A phenylalanine on a loop of riboflavin kinase, from the Patescibacteria group, offers its ring to a cluster of side chains from a 73-residue helical minibinder. The kinase is the target, and the site extends from this loop across several strands to a helix.

Target sequence: MKNKRDFWYQDKIVHGGGGGRTIGFPTINLNQKPFINHLKEGVYSAKVKYLSKVYLGTLYFGPRLINKETKPILEIHILDFDKDIYGETVEFKIGQYIREVKKFESLESLKRQIKKDVEKIRSL

Starting binder: QKREDNELFYIGAFTSSEDSLKIVAEELFKMLEELGLDEEAEIYRERLEKAKSRDENIAILLEIYRAIEEASQ

Structure prediction before any mutation:
Amino acid sequence: MKNKRDFWYQDKIVHGGGGGRTIGFPTINLNQKPFINHLKEGVYSAKVKYLSKVYLGTLYFGPRLINKETKPILEIHILDFDKDIYGETVEFKIGQYIREVKKFESLESLKRQIKKDVEKIRSL
Amino acid sequence: QKREDNELFYIGAFTSSEDSLKIVAEELFKMLEELGLDEEAEIYRERLEKAKSRDENIAILLEIYRAIEEASQ
């Protein structure tokens, strides 16, 4: 069942407790259990399938330090998508590893890197 | 254009370490103060200290980011 590298994971969307609906940028929190010890922490491209349409995403797999939780979190920000789909089921596929989680020394360096990340994701 | 820039900031915060979020927060506070918004900076600082989750922390940072853009126009 796991011999293919190119398959879709299915998960139900839950909010991480911060009221993500109100910030206007849809981010989905996903079940990280299948990926613990199998996926390198970092930033990845992703694809999200919702109602038979496929969207690009920016995937974060890494620590959640603020909540004192030690388990990595798995979250995807869906590009070009503005619907609230809390409680709905989506399929997603992890794509290319983009980079490690970085410590940014300034707002300018953060924005410059993210622009590159999104440009790379859109070109894949 | 403002929405695209706000989205890039959000993705950046969303994909950053806690140490990076602290550095970004201090930079945003300095920008508020440079704009003469010292009282607002103190209020945001208190709100950020009281935040209980990563999502709440990031939402506050985005709120500050938007306030700076508005004040800079």

Every structure and effect on binding here is computed by a prediction model that scores the interface, rather than measured. Each step edits the parent, the best design so far, and edits always refer to the binder.

## Step 1: Two charged residues

What do E27T and R54E do together?

Result: The variant is far inferior by the score. In the parent, binder E27 hydrogen-bonds to the backbone of target L107, and binder R54 rests against target I66. Threonine may be too short for that bond, but the variant cannot be placed reliably, and either edit could be responsible.

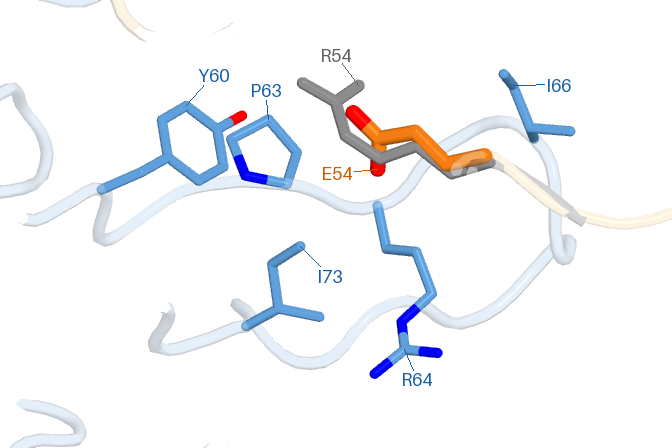
R54E overlaid on the parent's pose near target R64 and I66, with the old side chain gray, the new one orange and target residues blue. Here and below, any dashes link polar atoms that lie close in one sampled model; some don't hold up in repeat predictions, and the text doesn't count them.

## Step 2: Hydroxyl side chains

How does the parent respond to I11S with S20T?

Result: By the score, this pair is far inferior. Binder I11 normally nestles against target T58, H77 and I114, while binder S20 hydrogen-bonds to the backbone of target K102 and F104. Serine could underfill the first site, or threonine crowd the second; the predicted pose is too uncertain to tell.

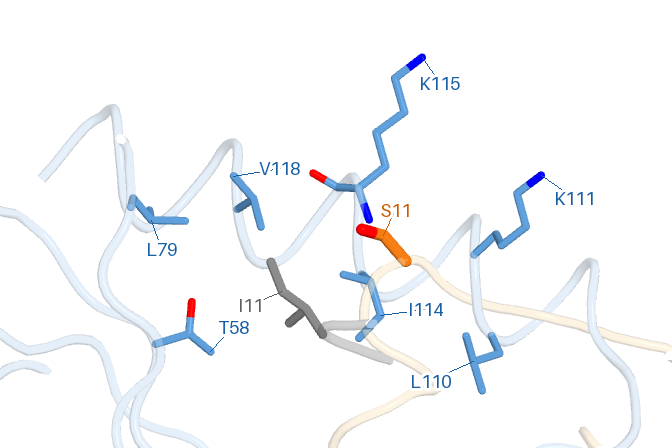
I11S overlaid on the parent's pose near target T58 and I114.

## Step 3: A ring and an amide

What follows from I23F and S53N?

Result: The design is far inferior, with no dependable pose. The parent's I23 lies against target E105, and its loop residue S53 only grazes the target. The ring may fit poorly, though its effect is not isolated.

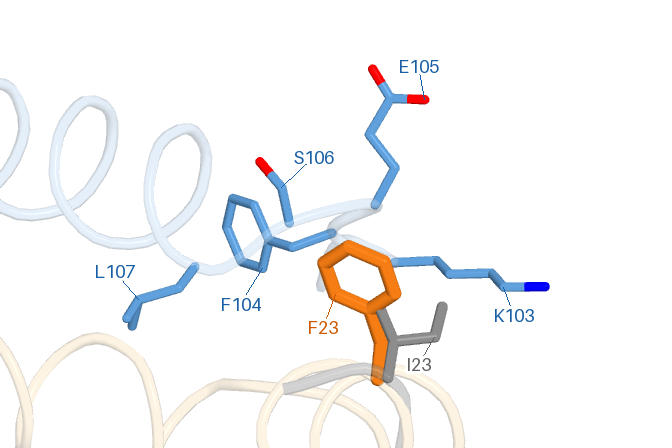
I23F overlaid on the parent's pose beside target F104 and E105.

## Step 4: Neighbors in helix 1

How do A13V and F14R fare?

Result: They are far superior by the score, and both carry forward. Binder F14 lay against target T27, Y60, E75, I76 and H77. Arginine keeps the T27 contact and forms a salt bridge with E75, while either side chain at binder position 13 merely brushes target L110. Charge pairing plausibly explains the gain, although the edits are not tested separately.

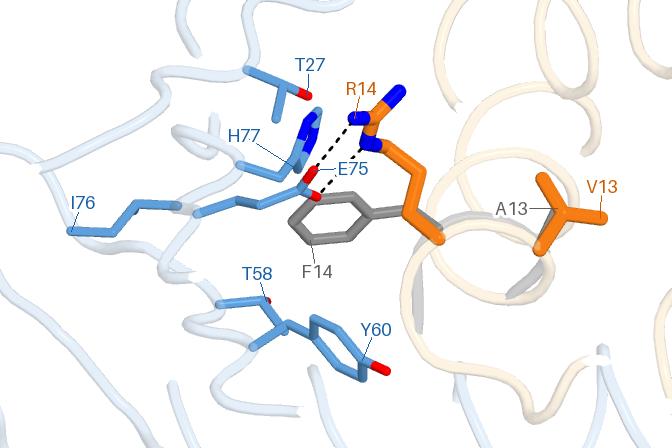
F14R and A13V with target T27, Y60 and E75.

## Step 5: Two aromatics

What happens with D5F and T15Y?

Result: The score rates them far inferior. In the parent, binder D5 forms a salt bridge with target K111, and binder T15 touches target V43 and Y60 while hydrogen-bonding to R99. Tyrosine may be too bulky there, but no trustworthy pose confirms this.

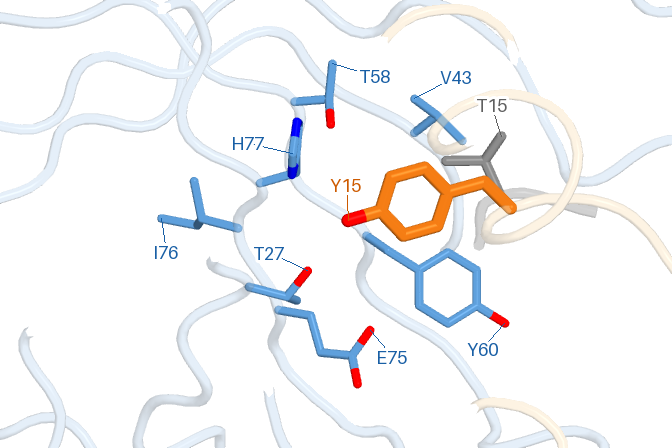
T15Y among target V43, T58 and Y60.

## Step 6: One added hydroxyl

Does A59S change the ranking?

Result: It is about level by the score, so the parent stays. Binder A59 has no consistent partner and serine only skims target I23, suggesting a peripheral position.

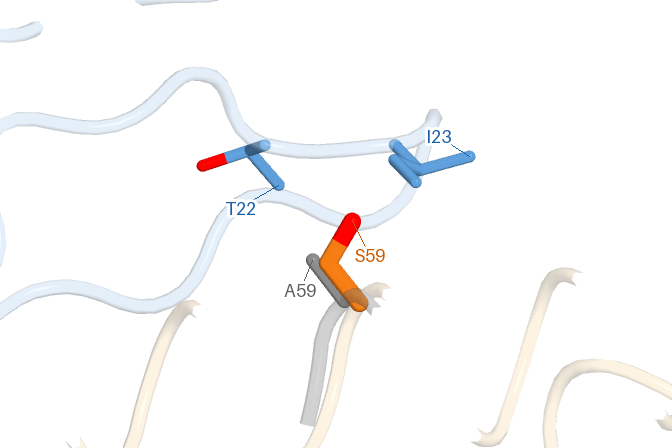
A59S near target T22 and I23.

## Step 7: Two neutral replacements

Where do E7Y and R14A leave the design?

Result: It is far inferior by the score, and its placement is uncertain. Alanine cannot preserve the salt bridge to target E75. Tyrosine may also disturb the site where binder E7 meets target F25 and hydrogen-bonds to H77.

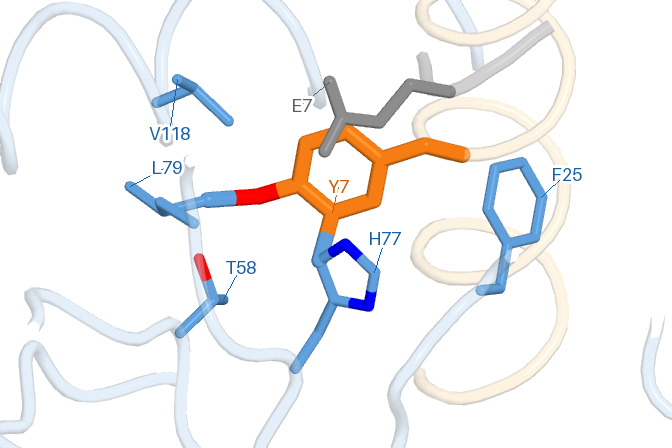
E7Y beside target F25 and H77.

## Step 8: Positions 6 and 23

How does N6P with I23V compare?

Result: The pair is inferior to the parent. Binder position 6 still touches target F25, and position 23 still touches target E105, so the contacts offer no explanation. Proline, lacking a backbone amide hydrogen, may unsettle helix 1.

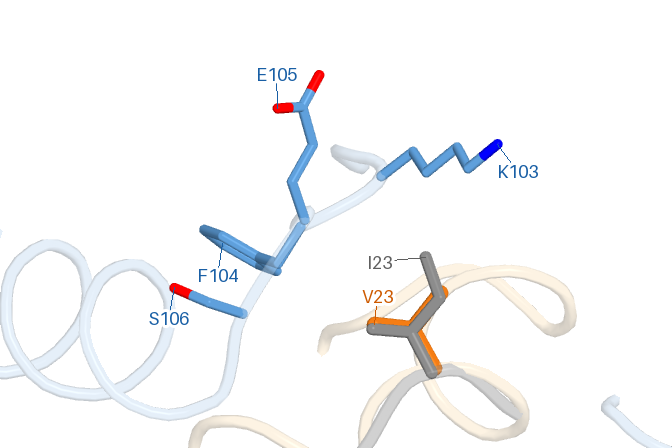
I23V near target F104 and E105.

## Step 9: Two nonpolar replacements

What comes of N6V and R66M?

Result: The score is essentially unchanged, and neither edit is kept. The new side chains preserve contact with target F25 and I23, respectively. Elsewhere, binder Y10 and T15 lose hydrogen bonds, perhaps offset by new contacts with target G18, G19 and I23.

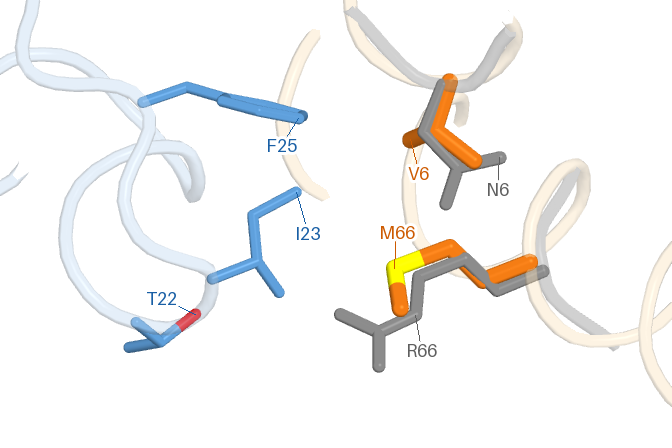
N6V and R66M with target I23 and F25.

## Step 10: A helix and a loop

What is the effect of N6Q with S17P?

Result: Superior by the score, this variant becomes the parent. Binder Q6 touches target F25 as asparagine did. Binder position 17 trades a backbone hydrogen bond with target K102 for packing against P63, L65, I66 and V101, and binder E18 gains a backbone hydrogen bond with target R64. Proline's ring seems suited to this nonpolar patch, though Q6 may contribute.

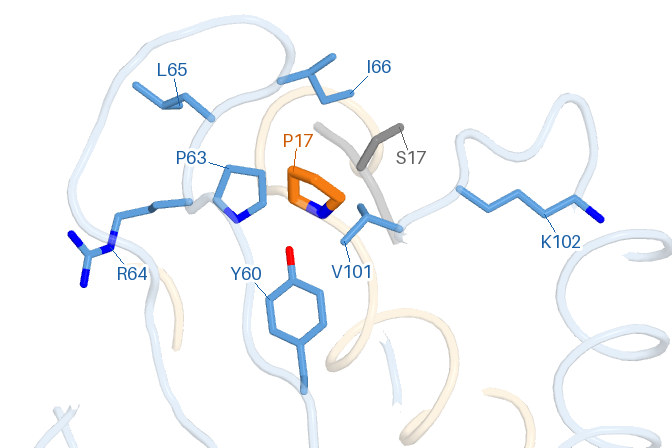
S17P among target P63, L65, I66 and V101.

## Step 11: Positions 7 and 20

How do E7R and S20V rank?

Result: They are inferior by the score. Binder R7 keeps the hydrogen bond to target H77 and adds a salt bridge with D82, but loses packing against H77. Binder position 20 shifts from target I66 to K103 and F104, and binder T15 leaves target V43. The altered packing may outweigh the added charge pairing.

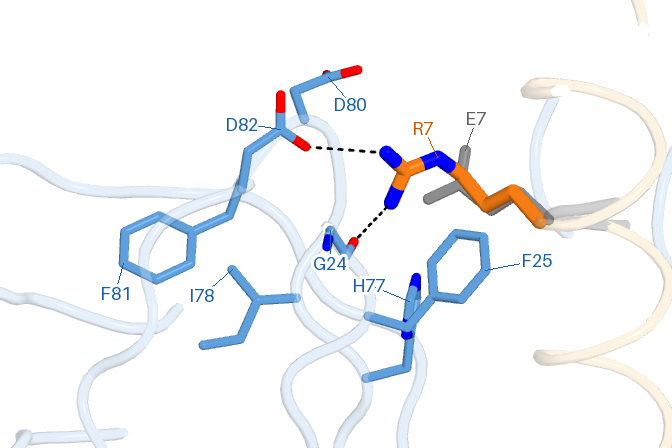
E7R with target F25, H77 and D82.

## Step 12: Helices 1 and 4

What do F9Q and R66P bring?

Result: This variant is far inferior and has no convincing docked arrangement. The parent's F9 covers target L107, and its R66 hydrogen-bonds to the backbone of target I23. Lost hydrophobic packing and a proline-distorted helix 4 are both plausible causes.

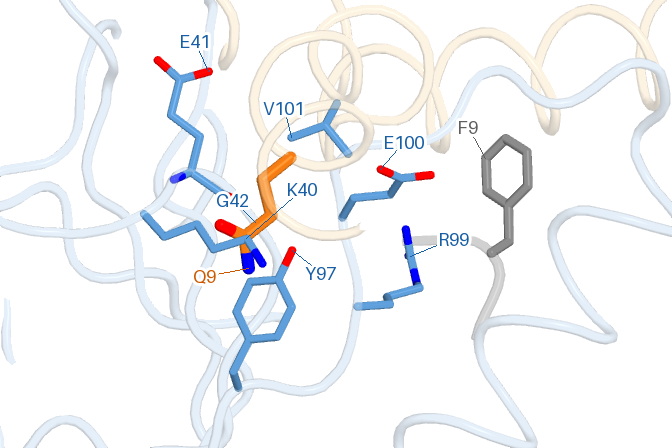
F9Q overlaid on the parent's pose, with target R99, E100 and V101 drawn.

## Step 13: A shorter acid

Does E18D matter?

Result: It does, proving inferior by the score. Aspartate still touches target R64 but loses the backbone-to-backbone hydrogen bond. A new bond from binder S20 to the backbone of target F104 apparently fails to compensate.

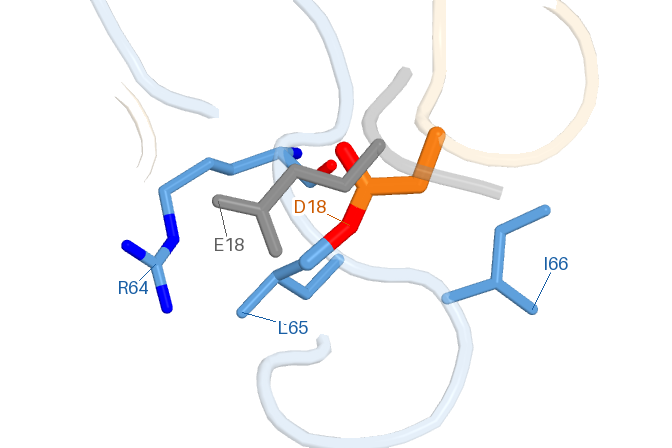
E18D beside target R64, L65 and I66.

## Step 14: Positions 5 and 10

How does the design take D5W and Y10M?

Result: By the score, it is far inferior. Binder W5 touches target K111 without a salt bridge. Binder Y10 lay against target I23, F25 and H77, hydrogen-bonding to T27 and the F25 backbone; methionine simply contacts target T22 and F25. Losing tyrosine's ring and hydroxyl is the likelier cause, though unproven.

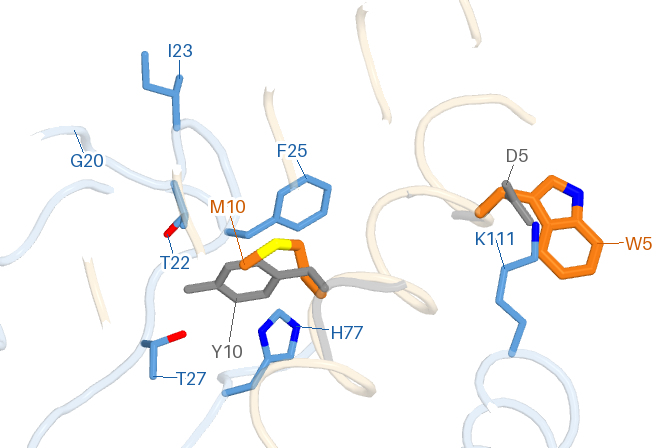
Y10M and D5W with target F25, T27, H77 and K111.

## Step 15: An acid in helix 2

What does I23E do alone?

Result: It is superior by the score and joins the parent. Like isoleucine, glutamate lies against target E105, and neighboring acids do not explain a gain. The benefit may be indirect: binder D19 gains a hydrogen bond to the backbone of target N67, binder V24 reaches target F104 and S106, and binder D55 no longer sits near the like-charged target E75.

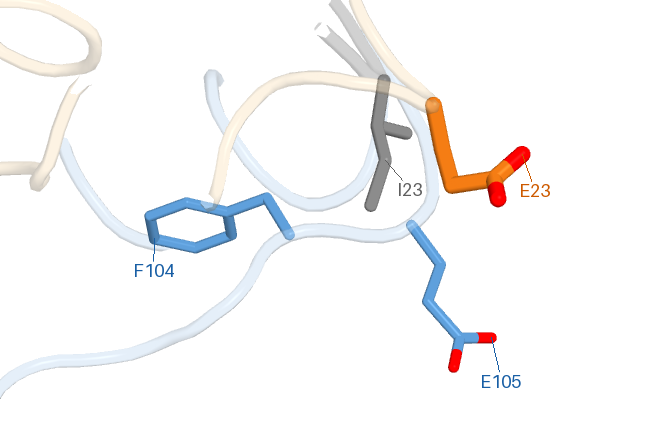
I23E beside target F104 and E105.

## Step 16: Near the amino terminus

What changes with R3K and D5H?

Result: The score shows a near tie, and the parent stands. Binder position 3 loses its hydrogen bond to the backbone of target G24, and position 5 its salt bridge with target K111. Both interactions appear dispensable.

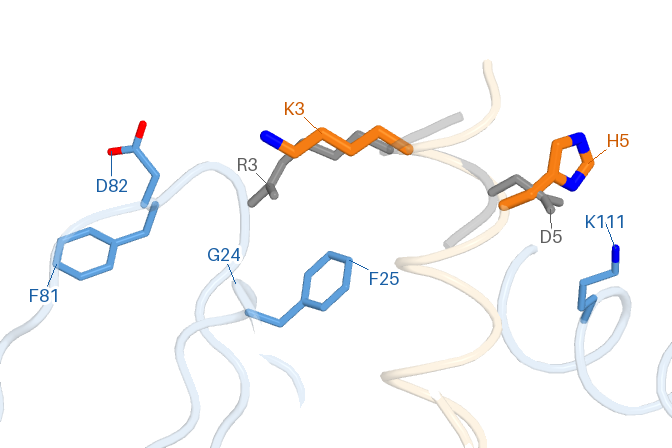
R3K and D5H near target G24, F25 and K111.

## Step 17: Positions 5 and 18

Where does D5E with E18F rank?

Result: It is roughly equal by the score and is not adopted. Binder E5 retains the salt bridge with target K111. Binder F18 loses the salt bridge glutamate now makes with target R64 but keeps the backbone hydrogen bond. Taken with E18D, this suggests the backbone bond matters more than the charge.

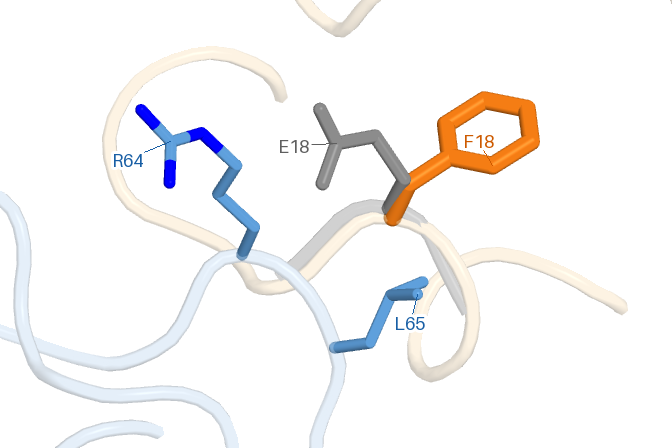
E18F beside target R64 and L65.

## What the predictions favor

The best design carries N6Q, A13V, F14R, S17P and I23E. It is far superior to the start by the score, and its interface is confidently predicted.

Final binder: QKREDQELFYIGVRTSPEDSLKEVAEELFKMLEELGLDEEAEIYRERLEKAKSRDENIAILLEIYRAIEEASQ

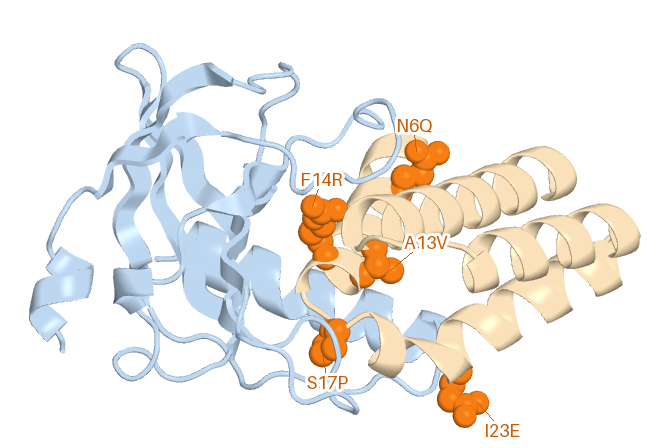
The final complex, with the target pale blue, the binder pale orange and side chains that differ from the start as orange spheres.

The predictions favor an interface built on binder helix 1: glutamate at 7 and tyrosine at 10 against target F25 and H77, hydrophobic residues at 9 and 11 for target L107 and I114, arginine at 14 opposite target E75, and a compact threonine at 15. Beyond that helix, they favor proline at 17 against the nonpolar patch, a backbone hydrogen bond from 18 to target R64, and glutamate at 23. Most of these preferences are inferred from paired edits.

Binder positions 3, 5, 6 and 59 tolerate some variation. The same comparisons argue against proline at helical positions 6 and 66, aromatic rings at 15 and 23, and very small side chains at 11 and 14.